# Exploring a minibinder against U-box domain-containing protein 14-like

The target is U-box domain-containing protein 14-like from Glycine subgenus Soja, possibly a single domain of it.

Target sequence: MAKENAACVLLRLSQVEESKAAIGRSGAIPLLVCLLESGGFHAKKDASTALYSLCMVKENKTRAVKAGIMKVLVELMADIESNIVDKSAYVVSVLVAVPEARAALVEEGGMPMLVEIVEVGM

Starting binder: SFKKAKKIADRIIKKAAKSDGGYPLLELLISLLEDRLEELEEELEELEEEGADKKKIKKTKKRIKIVKDYLKEYKGIYEELKNQ

Predicted complex (target, then binder):
């Protein structure tokens, strides 16, 4: 409950570019990753949108990878019929600009998952 | 659906491939798709030898076509990046 309201507030603050780096330095990213993993649907939606915005800043991409975001995103995307797959994919697409995120994607089984998504989509 | 699955994969792979040092991820995807194609072609041969249900054979052929189409697209992107 309180953590889900925090995700909504962080989402709104993350819309301000000047604050993205400060929000990331504040320790918000591990909280958002936790909500992405364990939150209800609306918390996952808000957390993914906040993480997408925050990870536009390079230092926040690294923070998110260190917080374990890639394992969570791969698990969410593996459920192709879920309502969160598109938002999860957007976050992954922002993260893969840095090499540590690409390494994490490989380590967490993201590449076989992408092959499976393509094949099963029909 | 196919459009949703393609959109998801394209978003991730094309962004990674265009990033500095992202080229090897595209190579890995191509290699995995080639391995998967080989598996599907072997599966199709087995199904045809068994005289399996025509629906199952048609489904496997459709999956082969999808993987072949994706391989063609991503190999094209790979060649474009290699020439830069």
């Amino acid at each position: 409950m309180a953590k889900e309201n925090a995700a909504c507030v962080l989402l709104r603050l993350s819309q301000v570019e000047e604050s993205k780096a400060a929000i990331g330095r504040s320790g918000a990213i591990p909280l958002l990753v936790c909500l992405l993993e364990s939150g209800g649907f609306h918390a996952k939606k808000d957390a993914s949108t906040a993480l997408y915005s925050l990870c536009m800043v390079k230092e926040n991409k690294t923070r998110a990878v260190k917080a374990g975001i890639m394992k969570v995103l791969v698990e969410l995307m593996a459920d192709i019929e879920s309502n969160i797959v598109d938002k999860s994919a957007y976050v992954v697409s922002v993260l893969v600009a840095v090499p540590e995120a690409r390494a994490a994607l490989v380590e967490e089984g993201g590449m076989p998952m992408l092959v499976e998504i393509v094949e099963v989509g029909m | 659906s196919f459009k949703k699955a393609k959109k998801i994969a394209d978003r991730i792979i094309k962004k990674a491939a265009k990033s500095d040092g992202g080229y090897p991820l595209l190579e890995l995807l191509i290699s995995l798709l080639e391995d998967r194609l080989e598996e599907l072609e072997e599966e199709l041969e087995e199904l045809e030898e068994e005289g399996a249900d025509k629906k199952k054979i048609k489904k496997t052929k459709k999956r082969i076509k999808i993987v072949k189409d994706y391989l063609k697209e991503y190999k094209g992107i790979y060649e474009e990046l290699k020439n830069q």

All structures and binding outcomes here are computed predictions, not measurements.

## Round 1: A16P, L32M and I66E

The binder's A16 (helix 1), L32 (helix 2) and I66 (helix 3) meet the target at V96, M111 and V118/M122, respectively. What happens with proline, methionine and glutamate in their places?

Result: Predicted binding is far weaker, and no reliable pose emerges. Proline may disrupt the helix, and glutamate puts charge against nonpolar residues, but the effects cannot be separated.

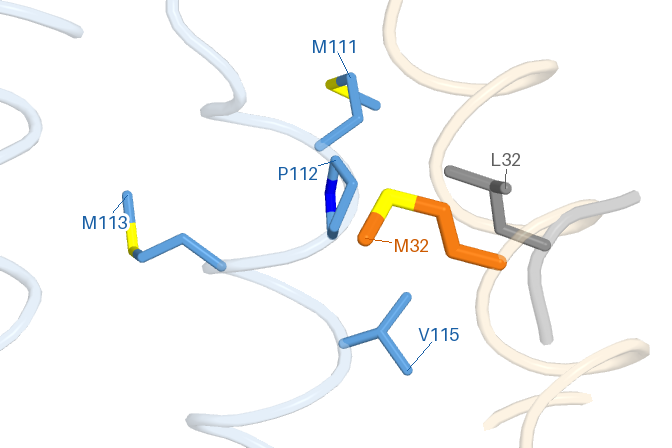
L32M overlaid on the earlier pose near M111, P112, M113 and V115, with the old side chain gray, the new one orange and target residues blue. Here and below, any dashes link polar atoms that lie close in one sampled model; the text counts only contacts that most of the models share.

## Round 2: R63E

R63, in binder helix 3, forms a salt bridge with target E119. What does reversing its charge do?

Result: The variant comes out behind in the prediction, its placement uncertain. The new glutamate probably repels E119.

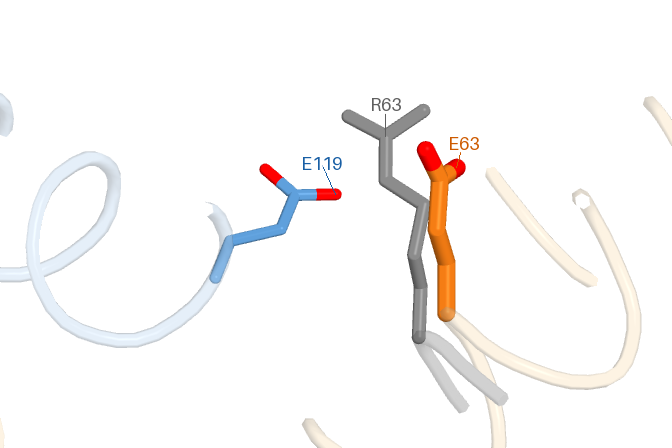
R63E beside target E119.

## Round 3: D20E, R63K and Y70F

Binder loop residue D20 has a backbone hydrogen bond to target R102, R63 pairs with E119, and Y70 in helix 3 touches V118. How do three conservative substitutions fare?

Result: Predicted binding is about the same, so the working design stays. E20 and F70 keep their contacts, while K63 has no steady partner. That salt bridge seems dispensable, which points to repulsion as the problem in round 2.

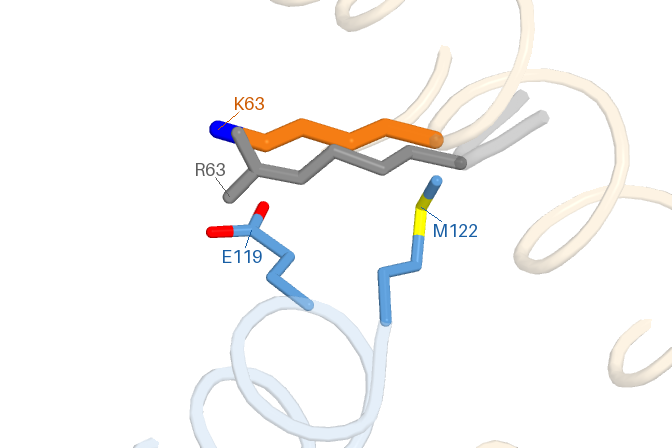
R63K with target E119 and M122.

## Round 4: F2A, I13S and Y70R

Binder F2 touches target M122 and shares a backbone hydrogen bond with G121. I13, also in helix 1, meets M111 and L114, and Y70 meets V118. Can smaller or more polar residues serve?

Result: This design falls far behind in the prediction and has no dependable pose. Lost hydrophobic surface is a plausible cause, though no single substitution can be blamed.

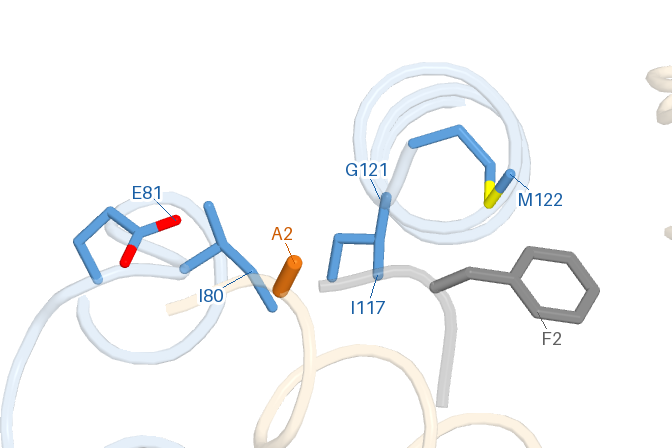
F2A overlaid on the earlier pose near target I80, E81, I117, G121 and M122.

## Round 5: K7F

K7, in binder helix 1, has no lasting target contact. What would an aromatic ring do here?

Result: The prediction is essentially level, and K7 stays. F7 reaches target Y90, but binder I66 loses V118, so the changes may offset each other.

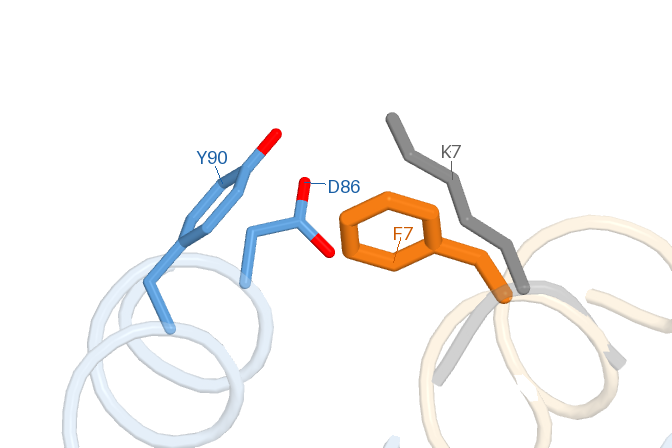
K7F near target D86 and Y90.

## Round 6: F2L

Binder F2 lies against the target's terminal G121 and M122. Does its ring matter?

Result: Predicted binding hardly moves, and the substitution is not kept. L2 only grazes target V120, G121 and M122, while binder K15 loses V96 and R63 loses packing against E119. The ring appears optional.

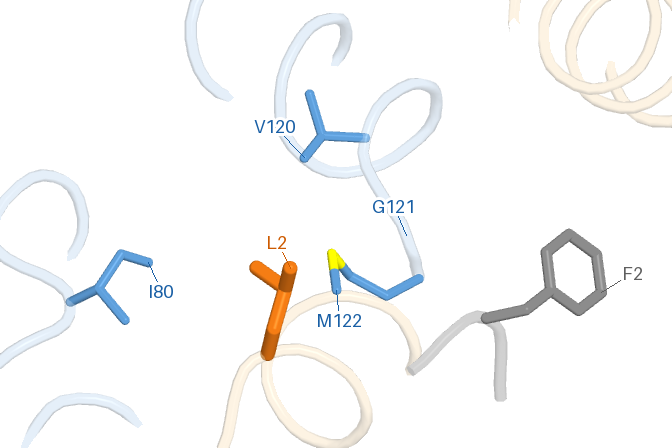
F2L near target I80, V120, G121 and M122, with the old binder overlaid on the new pose.

## Round 7: R36Y

R36, in binder helix 2, lies along target V115 and forms a salt bridge with E119. Can tyrosine stand in?

Result: Predicted binding is much weaker, with no trustworthy pose. Arginine offers both a flexible carbon chain for V115 and a positive tip for E119, a combination that a rigid, neutral ring probably cannot replace.

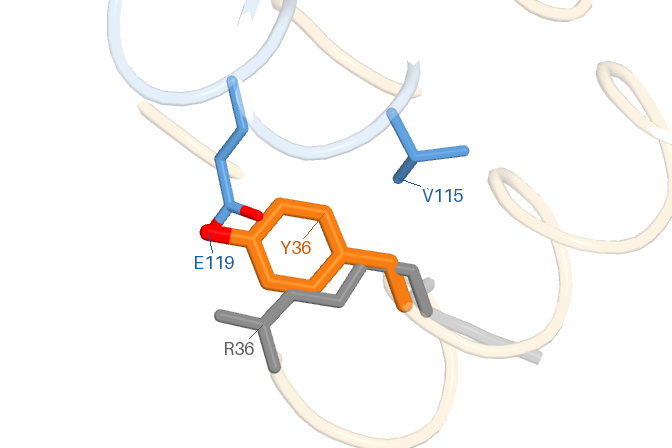
R36Y overlaid on the earlier pose beside target V115 and E119.

## Round 8: G22A

G22, early in binder helix 2, just brushes target R102. What difference does a methyl group make?

Result: The variant lands far behind in the prediction and cannot be placed reliably. So faint a contact does not explain this, though the site may need glycine's small size or backbone freedom.

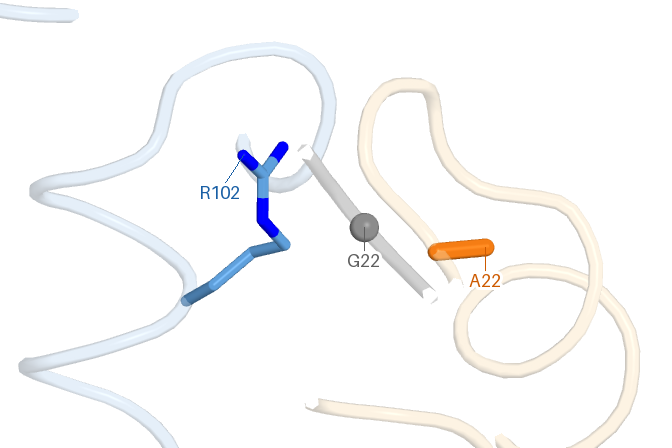
G22A overlaid on the earlier pose near target R102.

## Round 9: A5L

A5, in binder helix 1, touches target I117. How does a larger hydrophobic side chain fare?

Result: It comes out ahead in the prediction, and A5L enters the working design. Leucine reaches target I80 and V85 as well as I117, probably filling nonpolar space that alanine left open. Binder F2, K4 and K6 gain contacts, while R11, K62 and R63 lose some.

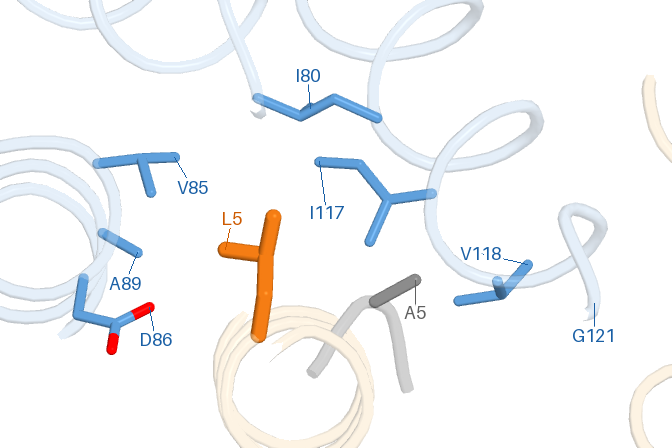
A5L among target I80, V85, D86, A89, I117, V118 and G121.

## Round 10: L29F

L29, in binder helix 2, rests against target M111. What follows if it becomes phenylalanine?

Result: Predicted binding is far stronger, and L29F is carried forward. The ring spans target M111, L114 and V115, likely burying more of this hydrophobic helix face. That seems to outweigh contacts lost by binder F2 and L28.

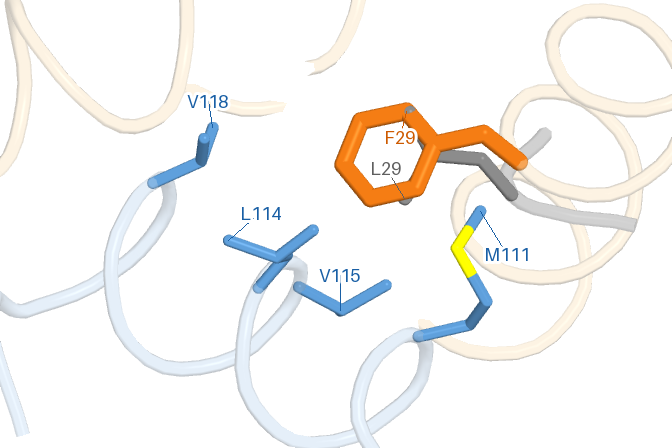
L29F with target M111, L114, V115 and V118.

## Round 11: L32M

Binder L32, a helical turn from F29, also touches target M111. What does methionine do here on its own?

Result: The design comes out behind in the prediction, so leucine stays. M32 keeps M111 and adds target P112 and V115, so the contacts do not explain the decline. Methionine's greater flexibility may carry a cost.

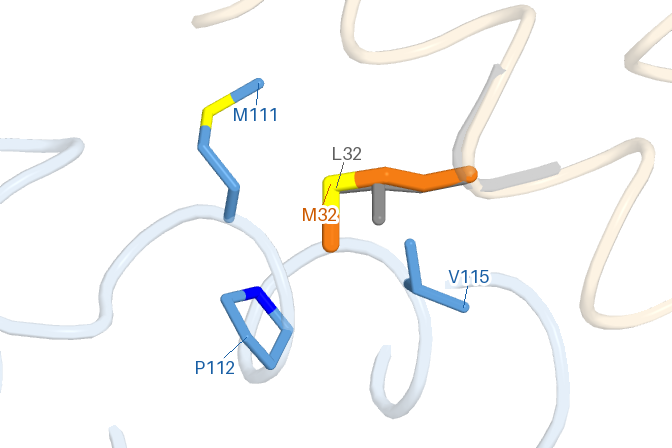
L32M beside target M111, P112 and V115.

## Round 12: F2Y, K15R and I66S

Binder F2 now touches target I80 and G121. K15, in helix 1, skims S93, V94 and V96, and I66 skims V118 and E119. How do tyrosine, arginine and serine compare?

Result: Predicted binding is stronger, and all three join the working design. Y2 meets target G121 and M122, while R15 remains marginal. S66 touches E119 and hydrogen-bonds to the backbone of V118. That bond may help, since backbone groups at a helix end often lack partners, but no substitution can be credited alone.

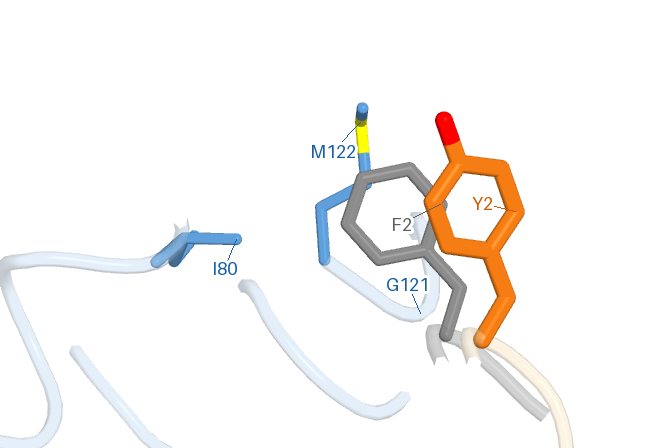
F2Y near target I80, G121 and M122.

## Round 13: K3E

K3, in binder helix 1, has no regular target partner. Does its charge matter?

Result: The prediction is about even, and K3 stays. E3 also makes no steady contact, which likely explains the tolerance, although binder Y2, L5 and R63 each lose some packing.

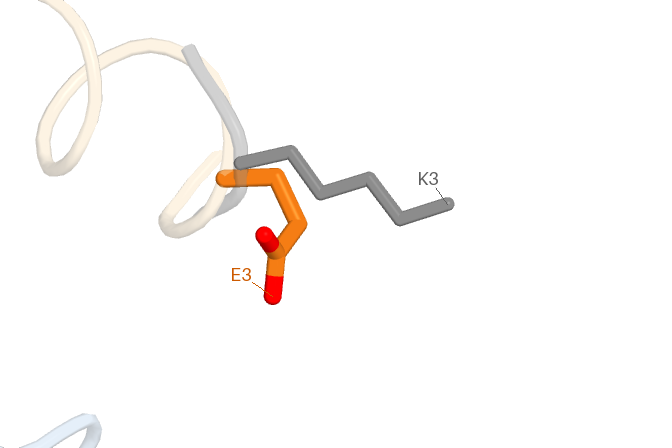
K3E, with no target residue close enough to draw.

## Round 14: L28M

L28, in binder helix 2, contacts target V106 and M111. How does methionine fare at this site?

Result: Predicted binding stays much the same, and leucine remains. M28 keeps both partners, suggesting that either hydrophobic chain suits this spot.

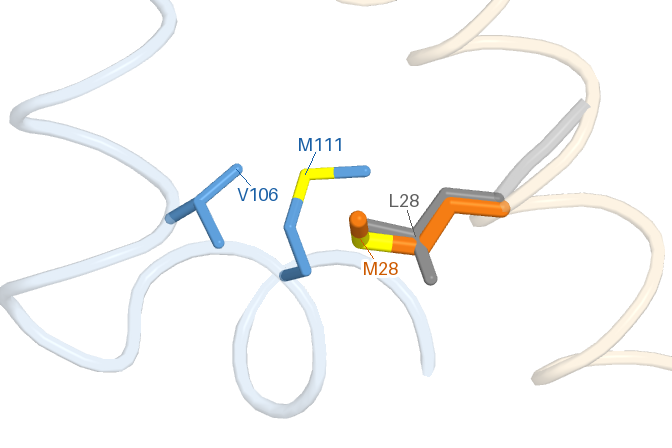
L28M beside target V106 and M111.

## Round 15: R63K

Binder R63 now touches target V120 alongside its salt bridge with E119. What does lysine alone change?

Result: The two designs are roughly tied in the prediction, so R63 stays. K63 keeps the salt bridge but not V120, and contacts around binder Y2 rearrange. Either positive residue seems acceptable.

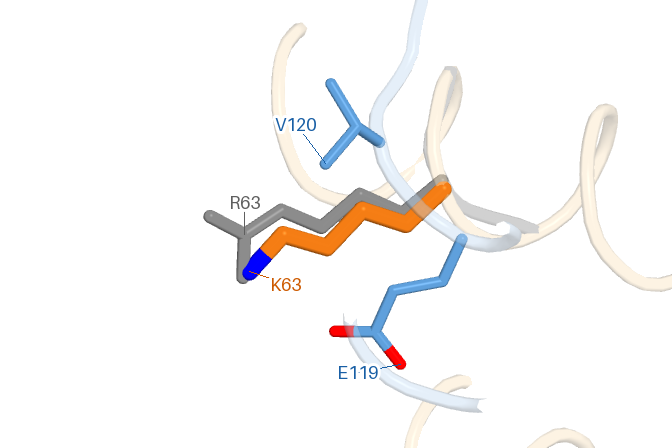
R63K near target E119 and V120.

## Round 16: K4R

K4, in binder helix 1, lies against target D86 and Y90. What does arginine make of these neighbors?

Result: Predicted binding shows no real change, and K4 is retained. R4 hydrogen-bonds to Y90 in place of lysine's packing, apparently an even trade.

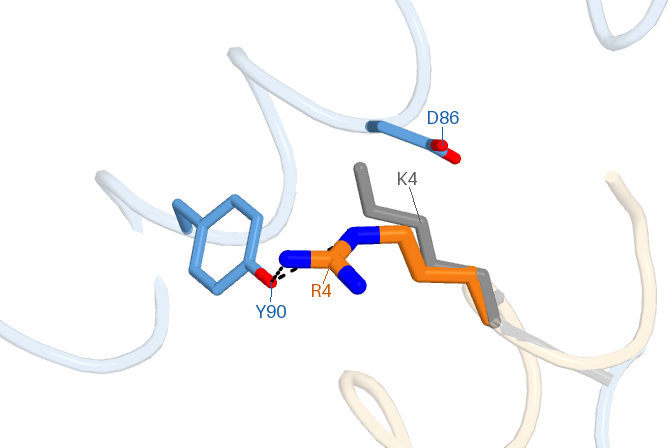
K4R beside target D86 and Y90.

## Round 17: S19E, L28M and Y70H

Binder loop residue S19 touches target A97, L28 meets V106 and M111, and Y70 meets V118. What is the combined effect of replacing them?

Result: The variant comes out far behind in the prediction. E19 and H70 keep their partners, and M28 loses M111. Since L28M alone was neutral, suspicion falls on the added charge or polarity beside A97 and V118, though neither substitution is isolated.

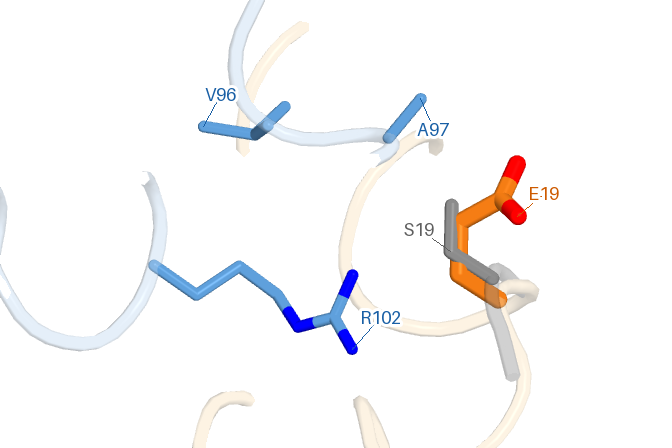
S19E near target V96, A97 and R102.

## Round 18: L40G

L40, in binder helix 2, leans on target E119. What happens without its side chain?

Result: Predicted binding is weaker. G40 has no stable target contact, and glycine may also loosen the helix that carries F29 and R36.

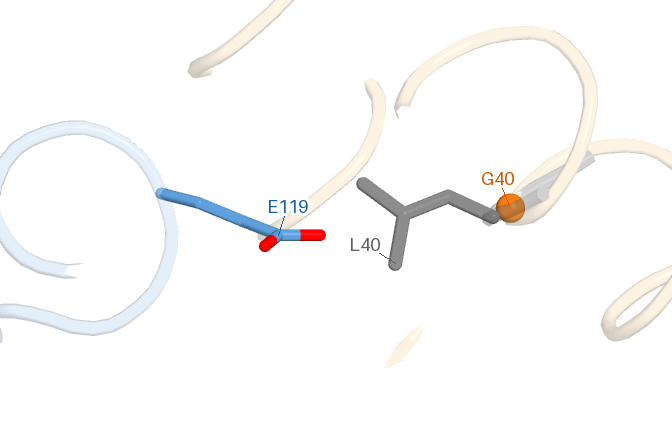
L40G near target E119.

## Round 19: G22E, L25E and S66N

In binder helix 2, G22 grazes target R102, and L25 meets R102 and M111. S66 hydrogen-bonds to the V118 backbone. How do two glutamates and an asparagine fare?

Result: The design trails far behind in the prediction. Neither glutamate forms a salt bridge with R102: E22 has no steady contact, and E25 keeps leucine's partners, placing charge against M111. N66 bonds to the E119 backbone instead. Losing G22 may contribute, as round 8 suggests, but the causes remain entangled.

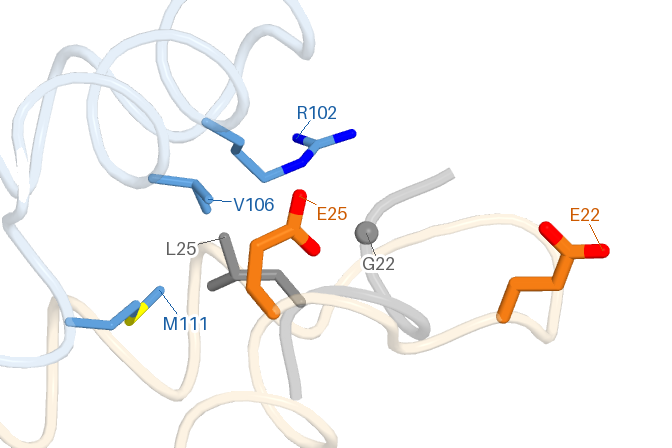
L25E and G22E near target R102, V106 and M111.

## The best design

The working design from round 12 is best overall, carrying F2Y, A5L, K15R, L29F and I66S. Its predicted binding is far stronger than the starting binder's, and its interface is modelled with confidence.

Final binder: SYKKLKKIADRIIKRAAKSDGGYPLLELFISLLEDRLEELEEELEELEEEGADKKKIKKTKKRIKSVKDYLKEYKGIYEELKNQ

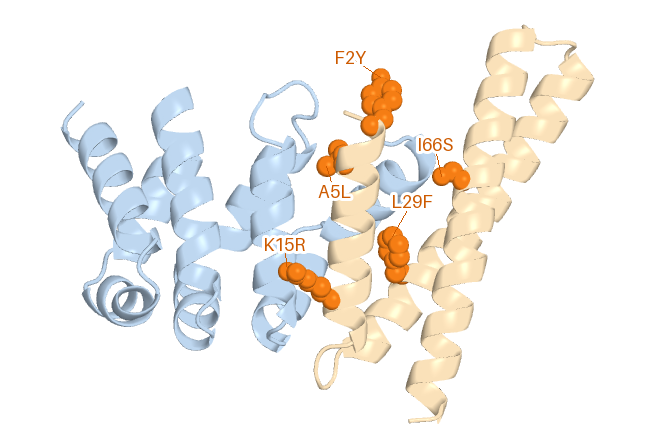
The final complex, with the target pale blue, the binder pale orange and side chains that differ from the start as orange spheres.

## What this target wants

The predictions favor substantial hydrophobic side chains against the target's nonpolar helix faces. The clearest cases are phenylalanine at binder position 29, covering target M111, L114, V115 and V118, and leucine at 5, meeting V85, I117 and M122. Binder I8, I12, L25, L28, L32 and Y70 extend that surface, with leucine preferred over methionine at 32.

Around target E119, the predictions favor arginine at binder position 36, arginine or lysine at 63, and leucine at 40. Serine at 66 can bond to the target backbone, though its separate value is unknown. Binder positions 2, 3, 4, 7 and 28 tolerate the single substitutions tried.

The changes they disfavor are replacing binder G22, tyrosine at 36, negative charge at 63 and glycine at 40. Combined substitutions also suggest avoiding helical proline and new charges against nonpolar target residues. Extra contacts alone do not ensure stronger predicted binding.